User: A lone tryptophan sits in a loop of this site on the WGR domain of chicken poly [ADP-ribose] polymerase 1, and much of the rest is an acidic helix. I have an antibody Fv aimed at it.

Target: SAHVFEKGGKIFSATLGLVDIVKGTNSYYKLQLLEDDRESRYWVFRSWGRVGTVIGSNKLEQMPSKEDAVEHFLNLYEEKTGNSWHSKNFTKYPKKF

Starting design: VH: EVQLVESGGGLVQPGRSLRLSCTASGFTLDDKTMDWVRQAPGKGLEWVAEIQFKLLGNHTEYAESVKGRFTISRDDSKSIVYLQMNSLRTEDTALYYCTRRRLYVSRGLPNYALAVWGKGTTVTVSS VL: DIQMTQSPSSVSASVGDRVTITCRASQSIGSLLNWYQQKPGKAPKLLIYKASTLQSGVPSRFSGSGSGTDFTLTISSLQPEDFASYFCQQGLNGALTFGGGTKVEME

This is the structural model for those sequences.
């Protein structure tokens, strides 16, 4: 009973991959900002693991406001990729998604 | 290379106005909440104003001591944050810092902090 | 507004000393407290957030503890570069408030 938040032509959902040739691993990281279908309730959802395996986990954090949820999503995206969510140009950084 | 550079400070008489500018570089201002913080000579830190970014409606908040006299604003295309200071008083004398606000979250609990600081610009209000 | 009371206002200490600074909030703020260091003539910098988490690049001799209303910043073995003023700040309310500061100065 929740949906992915959309605003300003942006859908607040990202699915990211990371290949580590040295370790031989292929990792994924899914990040979403969720809005309740009826009420003003917001969550930041994270899911991560190794592609094609059962290894992984997730976390659902309810946020006290839309503003806090948006900022938390933006911070997590930048932390994981090294890129701003609003950046026109995506730059791949070493050891980041 | 993240940098905040304030300008526009100076000596002004009580009752006059002054506009401070904060030029941001090394990061995208468009999705950052920004603040002004001031420090009177030999004194502690006082939060002055906050401006959220465009996606959140550019909402502003002010310390009670400046409400109605100061206006924070932003021009994301120029990467500049402003503080318009009207009806200045001697107690407004301070070093004014531009800061970038950061939210640190643990288990859904937001913690508001000031992660990046400029060097400040001095405002002296004296007759 | 949430009032932040910081003590002591100043400390005279020598290199190698253990220095403890305390901060009290007028109401419970959980662990939502930040610490800043301000060296003479410089802007403050974020030192610790969420009461106990060190900002990147901060030496491990700095530590923070506490929750609710009472918080402590500890420097386990004071170094010459640690002579500075330190400020706590409540992070619960978006209308930020700071403690009055503690100046750590050479004995």
């Amino acid at each position: 009973s929740a949906h992915v938040f959309e605003k300003g032509g942006k859908i607040f959902s990202a699915t990211l991959g990371l290949v580590d040739i040295v370790k031989g691993t292929n990792s994924y990281y899914k990040l979403q900002l969720l809005e309740d279908d009826r009420e003003s309730r917001y969550w930041v959802f994270r899911s991560w693991g190794r592609v094609g395996t059962v290894i992984g986990s997730n976390k659902l954090e309810q946020m006290p406001s839309k503003e806090d949820a948006v900022e938390h999503f933006l911070n997590l995206y930048e932390e994981k990729t090294g890129n701003s969510w609003h950046s026109k140009n995506f730059t791949k950084y070493p050891k980041k998604f | 290379e993240v940098q905040l550079v304030e300008s526009g400070g100076g000596l002004v008489q009580p009752g006059r106005s002054l506009r401070l500018s904060c030029t941001a570089s090394g990061f995208t201002l468009d999705d950052k909440t920004m603040d002004w913080v001031r420090q009177a000579p030999g004194k502690g830190l006082e939060w002055v104003a906050e401006i959220q970014f465009k996606l959140l409606g550019n909402h502003t908040e002010y310390a009670e001591s400046v409400k109605g006299r100061f206006t924070i604003s932003r021009d994301d295309s120029k990467s500049i944050v402003y503080l318009q200071m009207n009806s200045l008083r001697t107690e407004d004398t301070a070093l004014y810092y531009c800061t970038r606000r950061r939210l640190y979250v643990s288990r859904g609990l937001p913690n508001y902090a000031l992660a990046v600081w400029g060097k400040g610009t001095t405002v002296t209000v004296s007759s | 507004d949430i009032q932040m009371t910081q003590s002591p206002s100043s400390v005279s200490a020598s290199v190698g000393d253990r220095v403890t600074i305390t901060c009290r909030a007028s109401q419970s703020i959980g662990s939502l407290l930040n610490w800043y260091q301000q060296k003479p003539g410089k802007a403050p910098k974020l030192l610790i957030y969420k009461a106990s988490t060190l900002q990147s690049g901060v030496p491990s001799r700095f530590s923070g503890s506490g929750s609710g209303t009472d918080f402590t910043l500890t420097i386990s073995s004071l170094q010459p570069e640690d002579f500075a003023s330190y400020f706590c700040q409540q992070g619960l309310n978006g209308a930020l408030t700071f403690g009055g500061g503690t100046k750590v100065e050479m004995e």

How should I read each comparison?

Advisor: Every structure and effect on binding here comes from computation, and none is measured. Each design is compared with the template, the best one so far. Numbering is sequential along each chain; binder residues carry VH or VL, and the others are the target's.

User: What does aspartate in place of VH Asn58 do?

Advisor: This CDR-H2 asparagine has no lasting target contact. Predicted binding is essentially unchanged, and the template stays. The aspartate finds no partner either. Elsewhere, VH Arg102 gains a salt bridge to Glu79, while VH Gly108 loses its backbone hydrogen bond to Glu61.

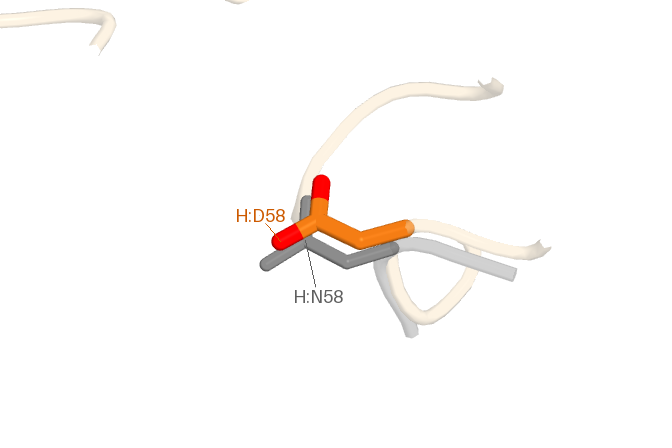
Aspartate (orange) in place of VH Asn58 (gray), with no target residue, blue in other close-ups, near enough to draw. Here and below, any dashes link polar atoms that lie close in one sampled model; a bond that most other predictions lack is treated as absent in the text.

User: And leucine in place of VH Phe53, with aspartate in place of VH Ser106?

Advisor: The CDR-H2 phenylalanine rests on Val70 and Leu74 of the helix, and the CDR-H3 serine grazes Glu61. The pair is predicted to bind about as well and is not kept. The leucine only skims the helix, the aspartate has no stable contact, and a few neighboring contacts lapse at no evident net cost.

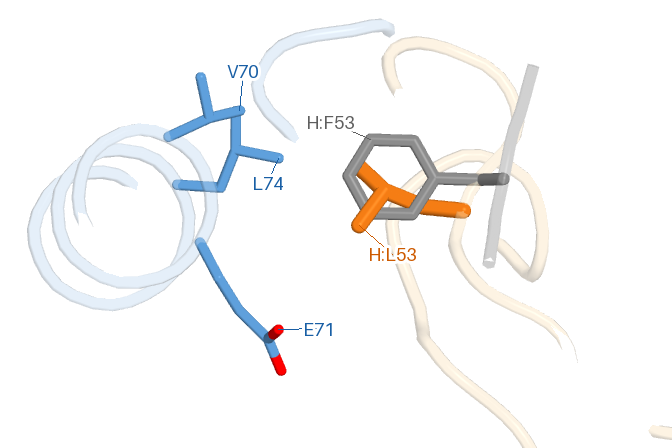
Leucine in place of VH Phe53, with target Val70, Glu71 and Leu74.

User: What about valine in place of VH Asp31?

Advisor: This CDR-H1 aspartate hydrogen-bonds to Ser84 and lies against His86, on either side of Trp85. The mutation is predicted to weaken binding. Valine still meets His86, but its side chain cannot form the hydrogen bond, which probably explains the loss.

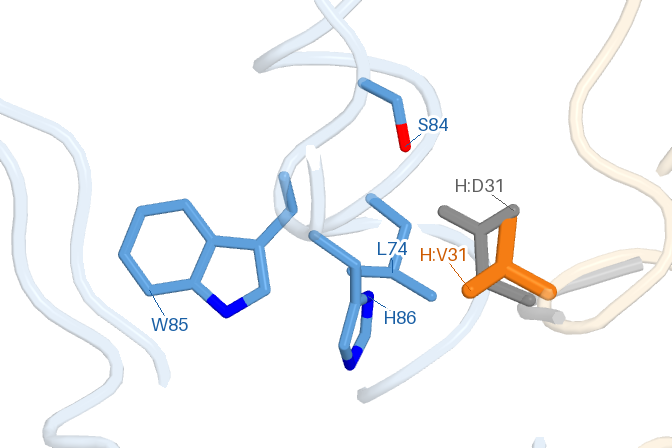
Valine in place of VH Asp31, with target Leu74, Ser84, Trp85 and His86.

User: Tyrosine in place of VH Leu103?

Advisor: This CDR-H3 leucine nestles against Asp68 and Glu71, with a backbone hydrogen bond to Asn75. The design is far less likely to bind, by the model. No reliable docking emerges, perhaps because a large, rigid ring does not fit so close to the helix.

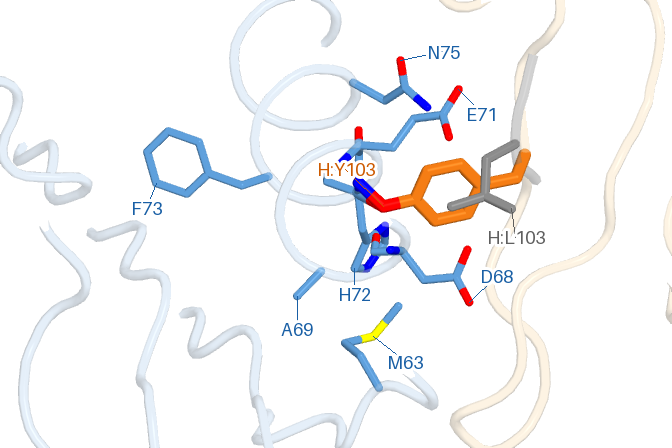
Tyrosine in place of VH Leu103, with target residues including Asp68, Glu71, His72 and Asn75.

User: Valine in place of VH Thr33, plus aspartate in place of VH Ser106?

Advisor: The CDR-H1 threonine brushes Glu71, as the serine does Glu61. Predicted binding is slightly improved, so both mutations enter the template. Valine still only brushes Glu71 and the aspartate has no steady partner, while VH Asp31 gains contact with Leu74. The contacts offer no clear explanation, and neither mutation can be credited alone.

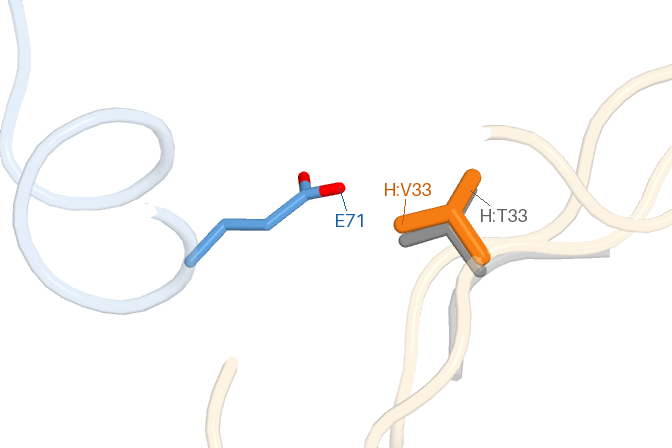
Valine in place of VH Thr33, with target Glu71.

User: How about glutamate in place of VH Gln52 and phenylalanine in place of VH Leu103?

Advisor: The CDR-H2 glutamine lightly touches Glu67; the leucine now lies against Asp68, Glu71 and His72. This design is predicted to bind far worse, and its placement on the target is uncertain. The ring may crowd the helix, as suspected for tyrosine, though the added charge could contribute.

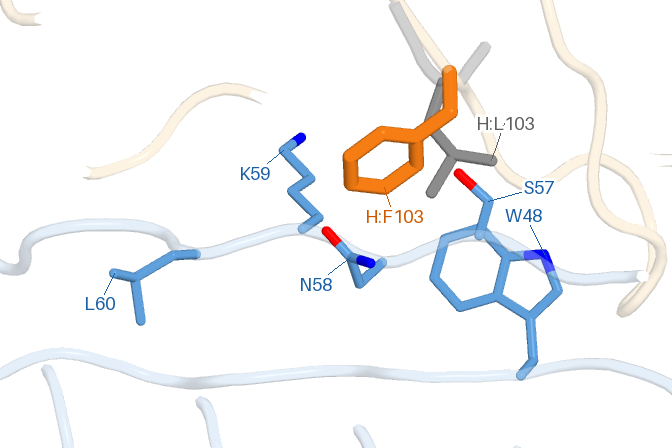
Phenylalanine in place of VH Leu103, with the old binder overlaid on the new pose and target residues including Trp48, Lys59 and Leu60.

User: Leucine in place of VH Thr28, with threonine in place of VH Val105?

Advisor: VH Thr28 in CDR-H1 contacts Ser84, and VH Val105 in CDR-H3 sits against Met63 and His72. Together the mutations are expected to hurt. The leucine only grazes Ser84 and His86, and the new threonine keeps His72 but loses Met63. A hydroxyl may suit the methionine less than a methyl does, but either mutation could be responsible.

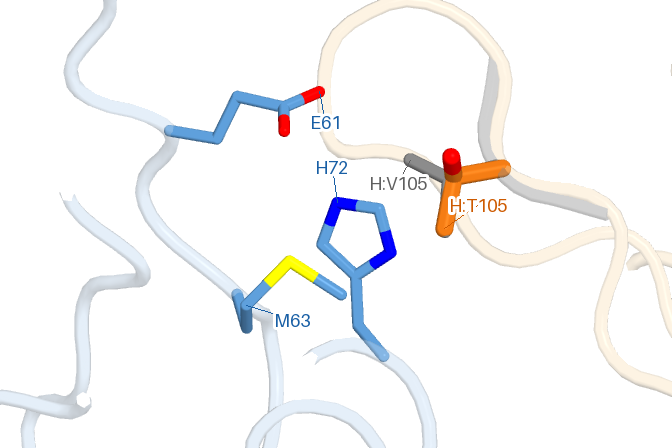
Threonine in place of VH Val105, with target Glu61, Met63 and His72.

User: What happens with valine in place of VH Leu55?

Advisor: This CDR-H2 leucine leans on Lys7 and Phe12, both loop residues. Predicted binding is sharply reduced, and no trustworthy arrangement of the complex appears. The shorter side chain may fail to reach the phenylalanine, a contact this template might depend on.

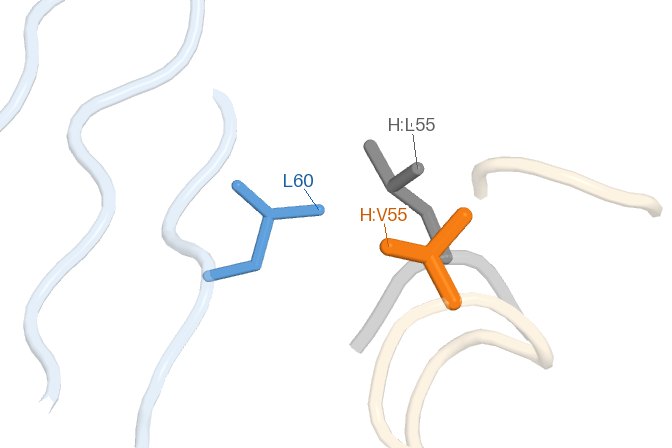
Valine in place of VH Leu55, with the old binder overlaid on the new pose and target Leu60.

User: Histidine in place of VH Gly108?

Advisor: This CDR-H3 glycine skims the stretch from Glu61 to Pro64. The design is predicted to bind worse. Histidine presses on Glu61 and CDR-H2 gains contacts with Lys66 and Glu67, but CDR-H1 loses its hold on Ser84, and VH Phe53 leaves Leu74. The added bulk seems to shift the antibody on the site.

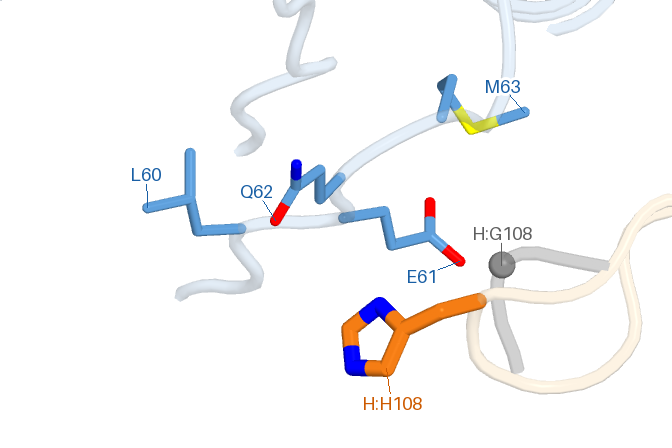
Histidine in place of VH Gly108, with target Leu60, Glu61, Gln62 and Met63.

User: Glutamate in place of VH Gln52, now with serine in place of VH Val105?

Advisor: The glutamine just reaches Glu67, while the valine covers Met63 and His72. The pair is predicted to weaken binding greatly, leaving no dependable pose. Lost nonpolar contact is a plausible cause, consistent with the earlier threonine design, although the glutamate's share cannot be separated.

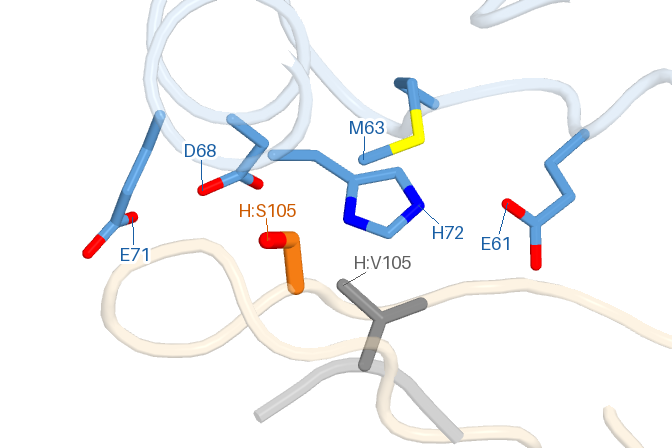
Serine in place of VH Val105, with target residues including Glu61, Met63 and His72.

User: And aspartate in place of VH Leu103?

Advisor: The leucine's side chain meets Asp68, Glu71 and His72. This mutation is expected to hurt badly, and the model cannot place the antibody with confidence. A carboxylate here would probably be repelled by the two acids and be costly to shield from water.

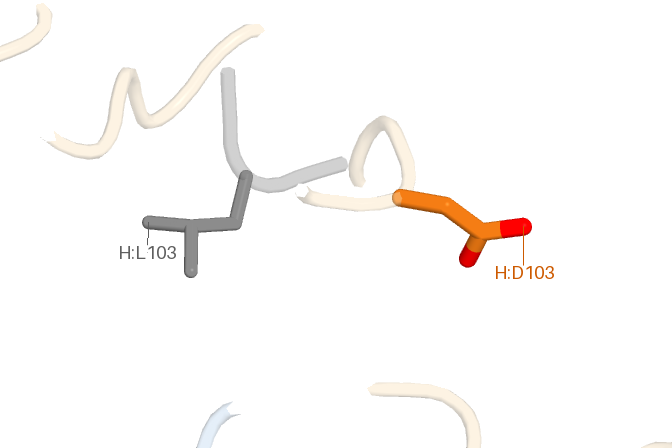
Aspartate in place of VH Leu103, with the old binder overlaid on the new pose and no target residue near enough to draw.

User: What about arginine in place of VL Gly94?

Advisor: This CDR-L3 glycine makes no consistent contact. The design is predicted to bind far better and becomes the template. Arginine forms a salt bridge with Asp68. Its long, positive side chain apparently spans the gap to the acidic helix, giving VL a direct hold.

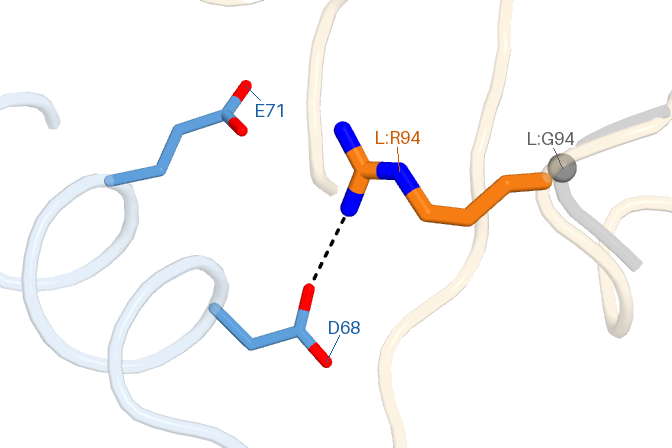
Arginine in place of VL Gly94, with target Asp68 and Glu71.

User: Glutamate in place of VH Gln52, with isoleucine in place of VH Leu56?

Advisor: The glutamine brushes Glu67, and the leucine, also in CDR-H2, lies across Lys66, Glu67 and Val70. Predicted binding is about the same, so the template stands. Isoleucine keeps Glu67 and Val70, and the glutamate sits against Glu67 despite their like charges. That tolerance hints that its earlier partner mutations drove those losses, though the template has since changed.

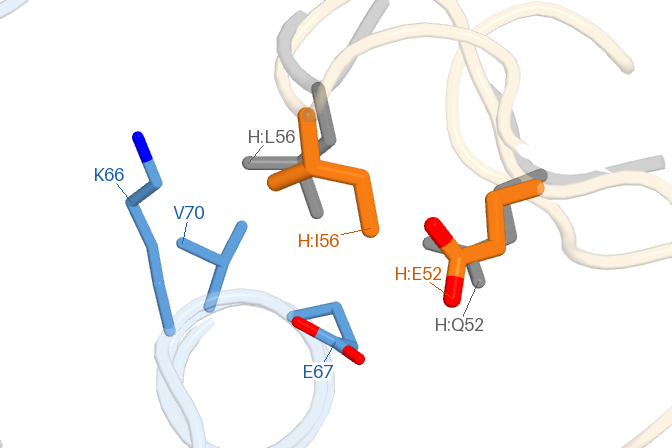
Isoleucine in place of VH Leu56 and glutamate in place of VH Gln52, with target Lys66, Glu67 and Val70.

User: Aspartate in place of VH Gly57?

Advisor: This CDR-H2 glycine has no regular partner on the target. The design is about as likely to bind, by the model, and is not carried forward. The aspartate does form a salt bridge with Lys7, but pairing with a flexible lysine may barely repay the lost hydration and mobility.

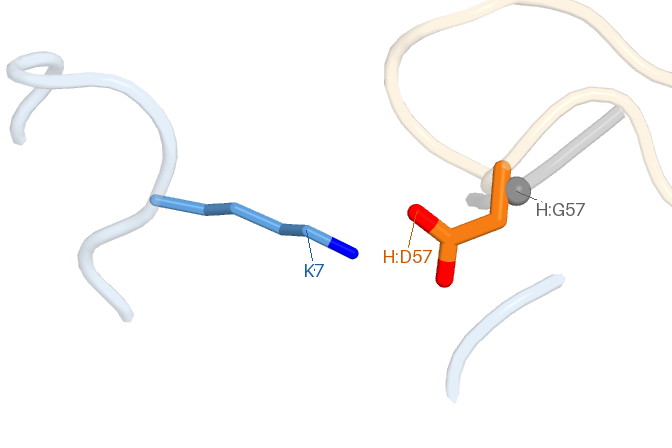
Aspartate in place of VH Gly57, with target Lys7.

User: What does leucine in place of VH Phe53 do by itself?

Advisor: The ring rests on Val70 and Leu74. The mutation is predicted to strengthen binding slightly and joins the template. Leucine touches both more lightly, while VH Asp30 gains contact with His86 and VH Val33 with Glu71. A smaller residue may let CDR-H1 settle closer in this template; the earlier pair containing this leucine shows no such gain.

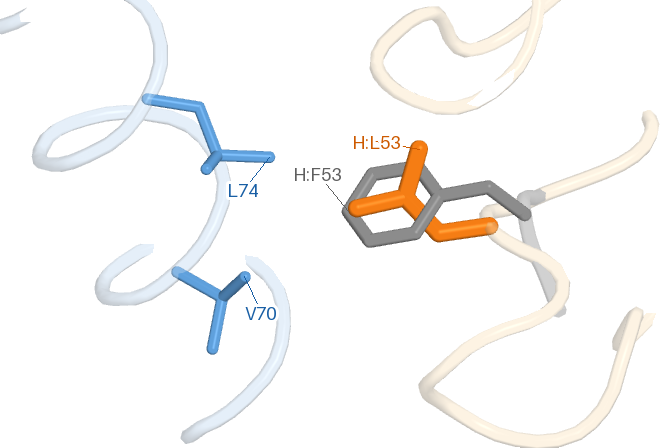
Leucine in place of VH Phe53, with target Val70 and Leu74.

User: Alanine in place of VH Leu103, plus histidine in place of VH Tyr112?

Advisor: The leucine contacts Asp68, Glu71 and His72, and the CDR-H3 tyrosine hydrogen-bonds to Asp68. Predicted binding is roughly unchanged, and the template stays. Both new residues merely graze the helix, while hydrogen bonds from VH His59 to Glu67 and VH Gly108 to Glu61 may compensate. Shrinking the leucine seems easier to accommodate than adding a ring or charge, though VL Arg94 may now cushion the change.

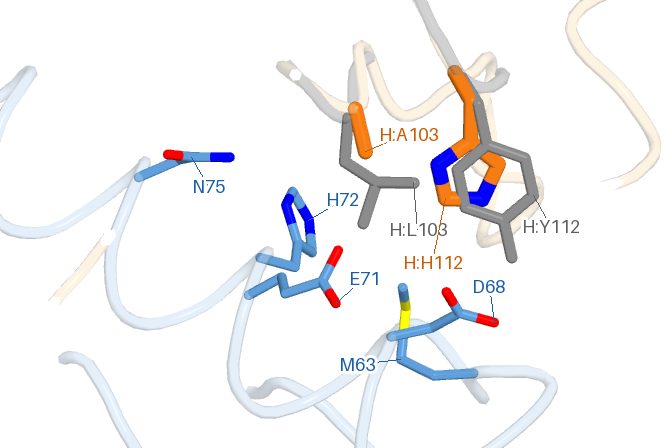
Alanine in place of VH Leu103 and histidine in place of VH Tyr112, with target residues including Asp68, Glu71 and Asn75.

User: Glycine in place of VH Gln52, with serine in place of VL Asn93?

Advisor: The glutamine has only a glancing contact with Glu67, and the CDR-L3 asparagine has none that persists. The pair is expected to make little difference and is not kept. Neither replacement engages the target, suggesting that these side chains contribute little.

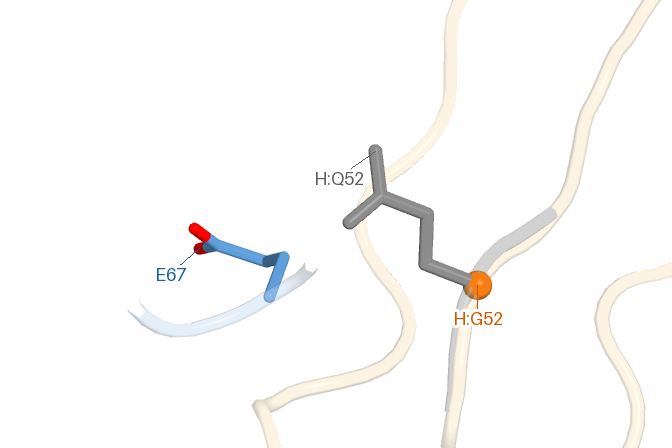
Glycine in place of VH Gln52, with target Glu67.

User: Phenylalanine in place of VL Arg94?

Advisor: In this template the arginine forms salt bridges with both Asp68 and Glu71. Predicted binding is reduced. Phenylalanine finds no stable contact, and CDR-H1 loses some packing against Ser84 and His86. Charge and reach, more than bulk, appear to be what arginine supplies.

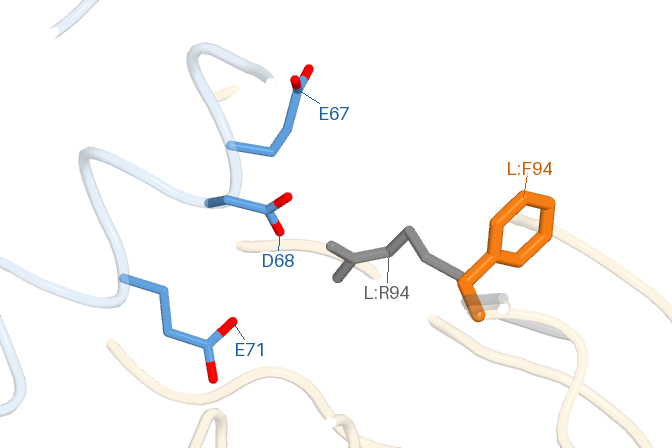
Phenylalanine in place of VL Arg94, with target Glu67, Asp68 and Glu71.

User: And valine in place of VH Leu55 on the current template?

Advisor: The leucine still leans on Lys7 and Phe12. This time the design is predicted to bind about equally well, and the template is retained. Valine keeps Lys7 and trades Phe12 for His86, while VH Leu53 settles onto Val70, Glu71 and Leu74. The mutations adopted since the earlier valine design probably make the interface more forgiving here.

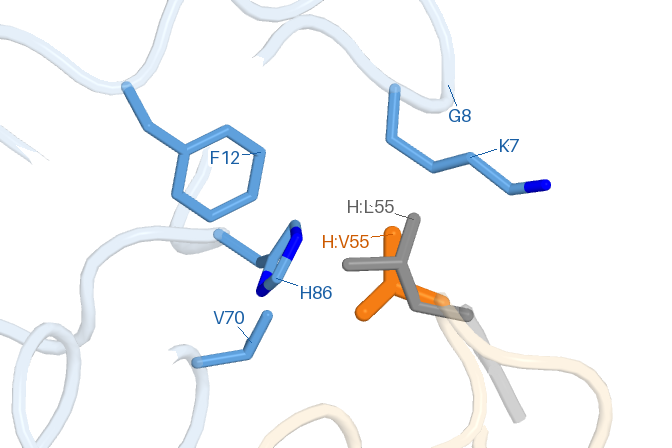
Valine in place of VH Leu55, with target residues including Lys7, Phe12 and His86.

User: Which design comes out best overall?

Advisor: It carries valine in place of VH Thr33, leucine in place of VH Phe53, aspartate in place of VH Ser106 and arginine in place of VL Gly94. It is predicted to bind far better than the start, with moderate confidence in the modelled interface.

Final design: VH: EVQLVESGGGLVQPGRSLRLSCTASGFTLDDKVMDWVRQAPGKGLEWVAEIQLKLLGNHTEYAESVKGRFTISRDDSKSIVYLQMNSLRTEDTALYYCTRRRLYVDRGLPNYALAVWGKGTTVTVSS VL: DIQMTQSPSSVSASVGDRVTITCRASQSIGSLLNWYQQKPGKAPKLLIYKASTLQSGVPSRFSGSGSGTDFTLTISSLQPEDFASYFCQQGLNRALTFGGGTKVEME

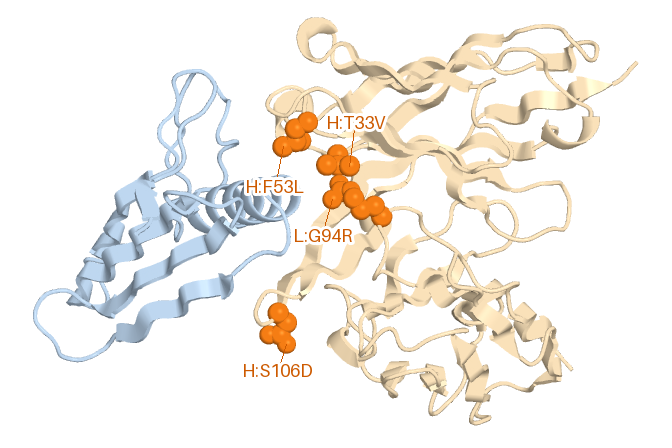
The whole final complex, with the target pale blue, the binder pale orange and side chains that differ from the start as orange spheres.

User: So what does this target want from a binder?

Advisor: The predictions favor a long, positive side chain reaching Asp68 and Glu71 on the acidic helix, as VL Arg94 does. A salt bridge is not automatically useful, since the one to Lys7 brings no predicted gain.

Around that charge they favor modestly sized aliphatic residues: VH Leu103 against the helix, VH Val105 on Met63 and His72, VH Leu55 on Lys7 and Phe12, and VH Leu56 on Glu67 and Val70. At the edges, they favor a hydrogen-bonding residue like VH Asp31 facing Ser84, and glycine over histidine at VH 108. VH Lys32 also keeps a salt bridge to Glu78, though its worth is untested.

The models argue against aromatic or acidic residues at VH 103, against trading the VL arginine for a neutral ring and, less certainly, against polar residues at VH 105. Smaller side chains at VH 55 and VH 103 appear tolerated in later templates containing VL Arg94, but that tolerance should not be assumed elsewhere.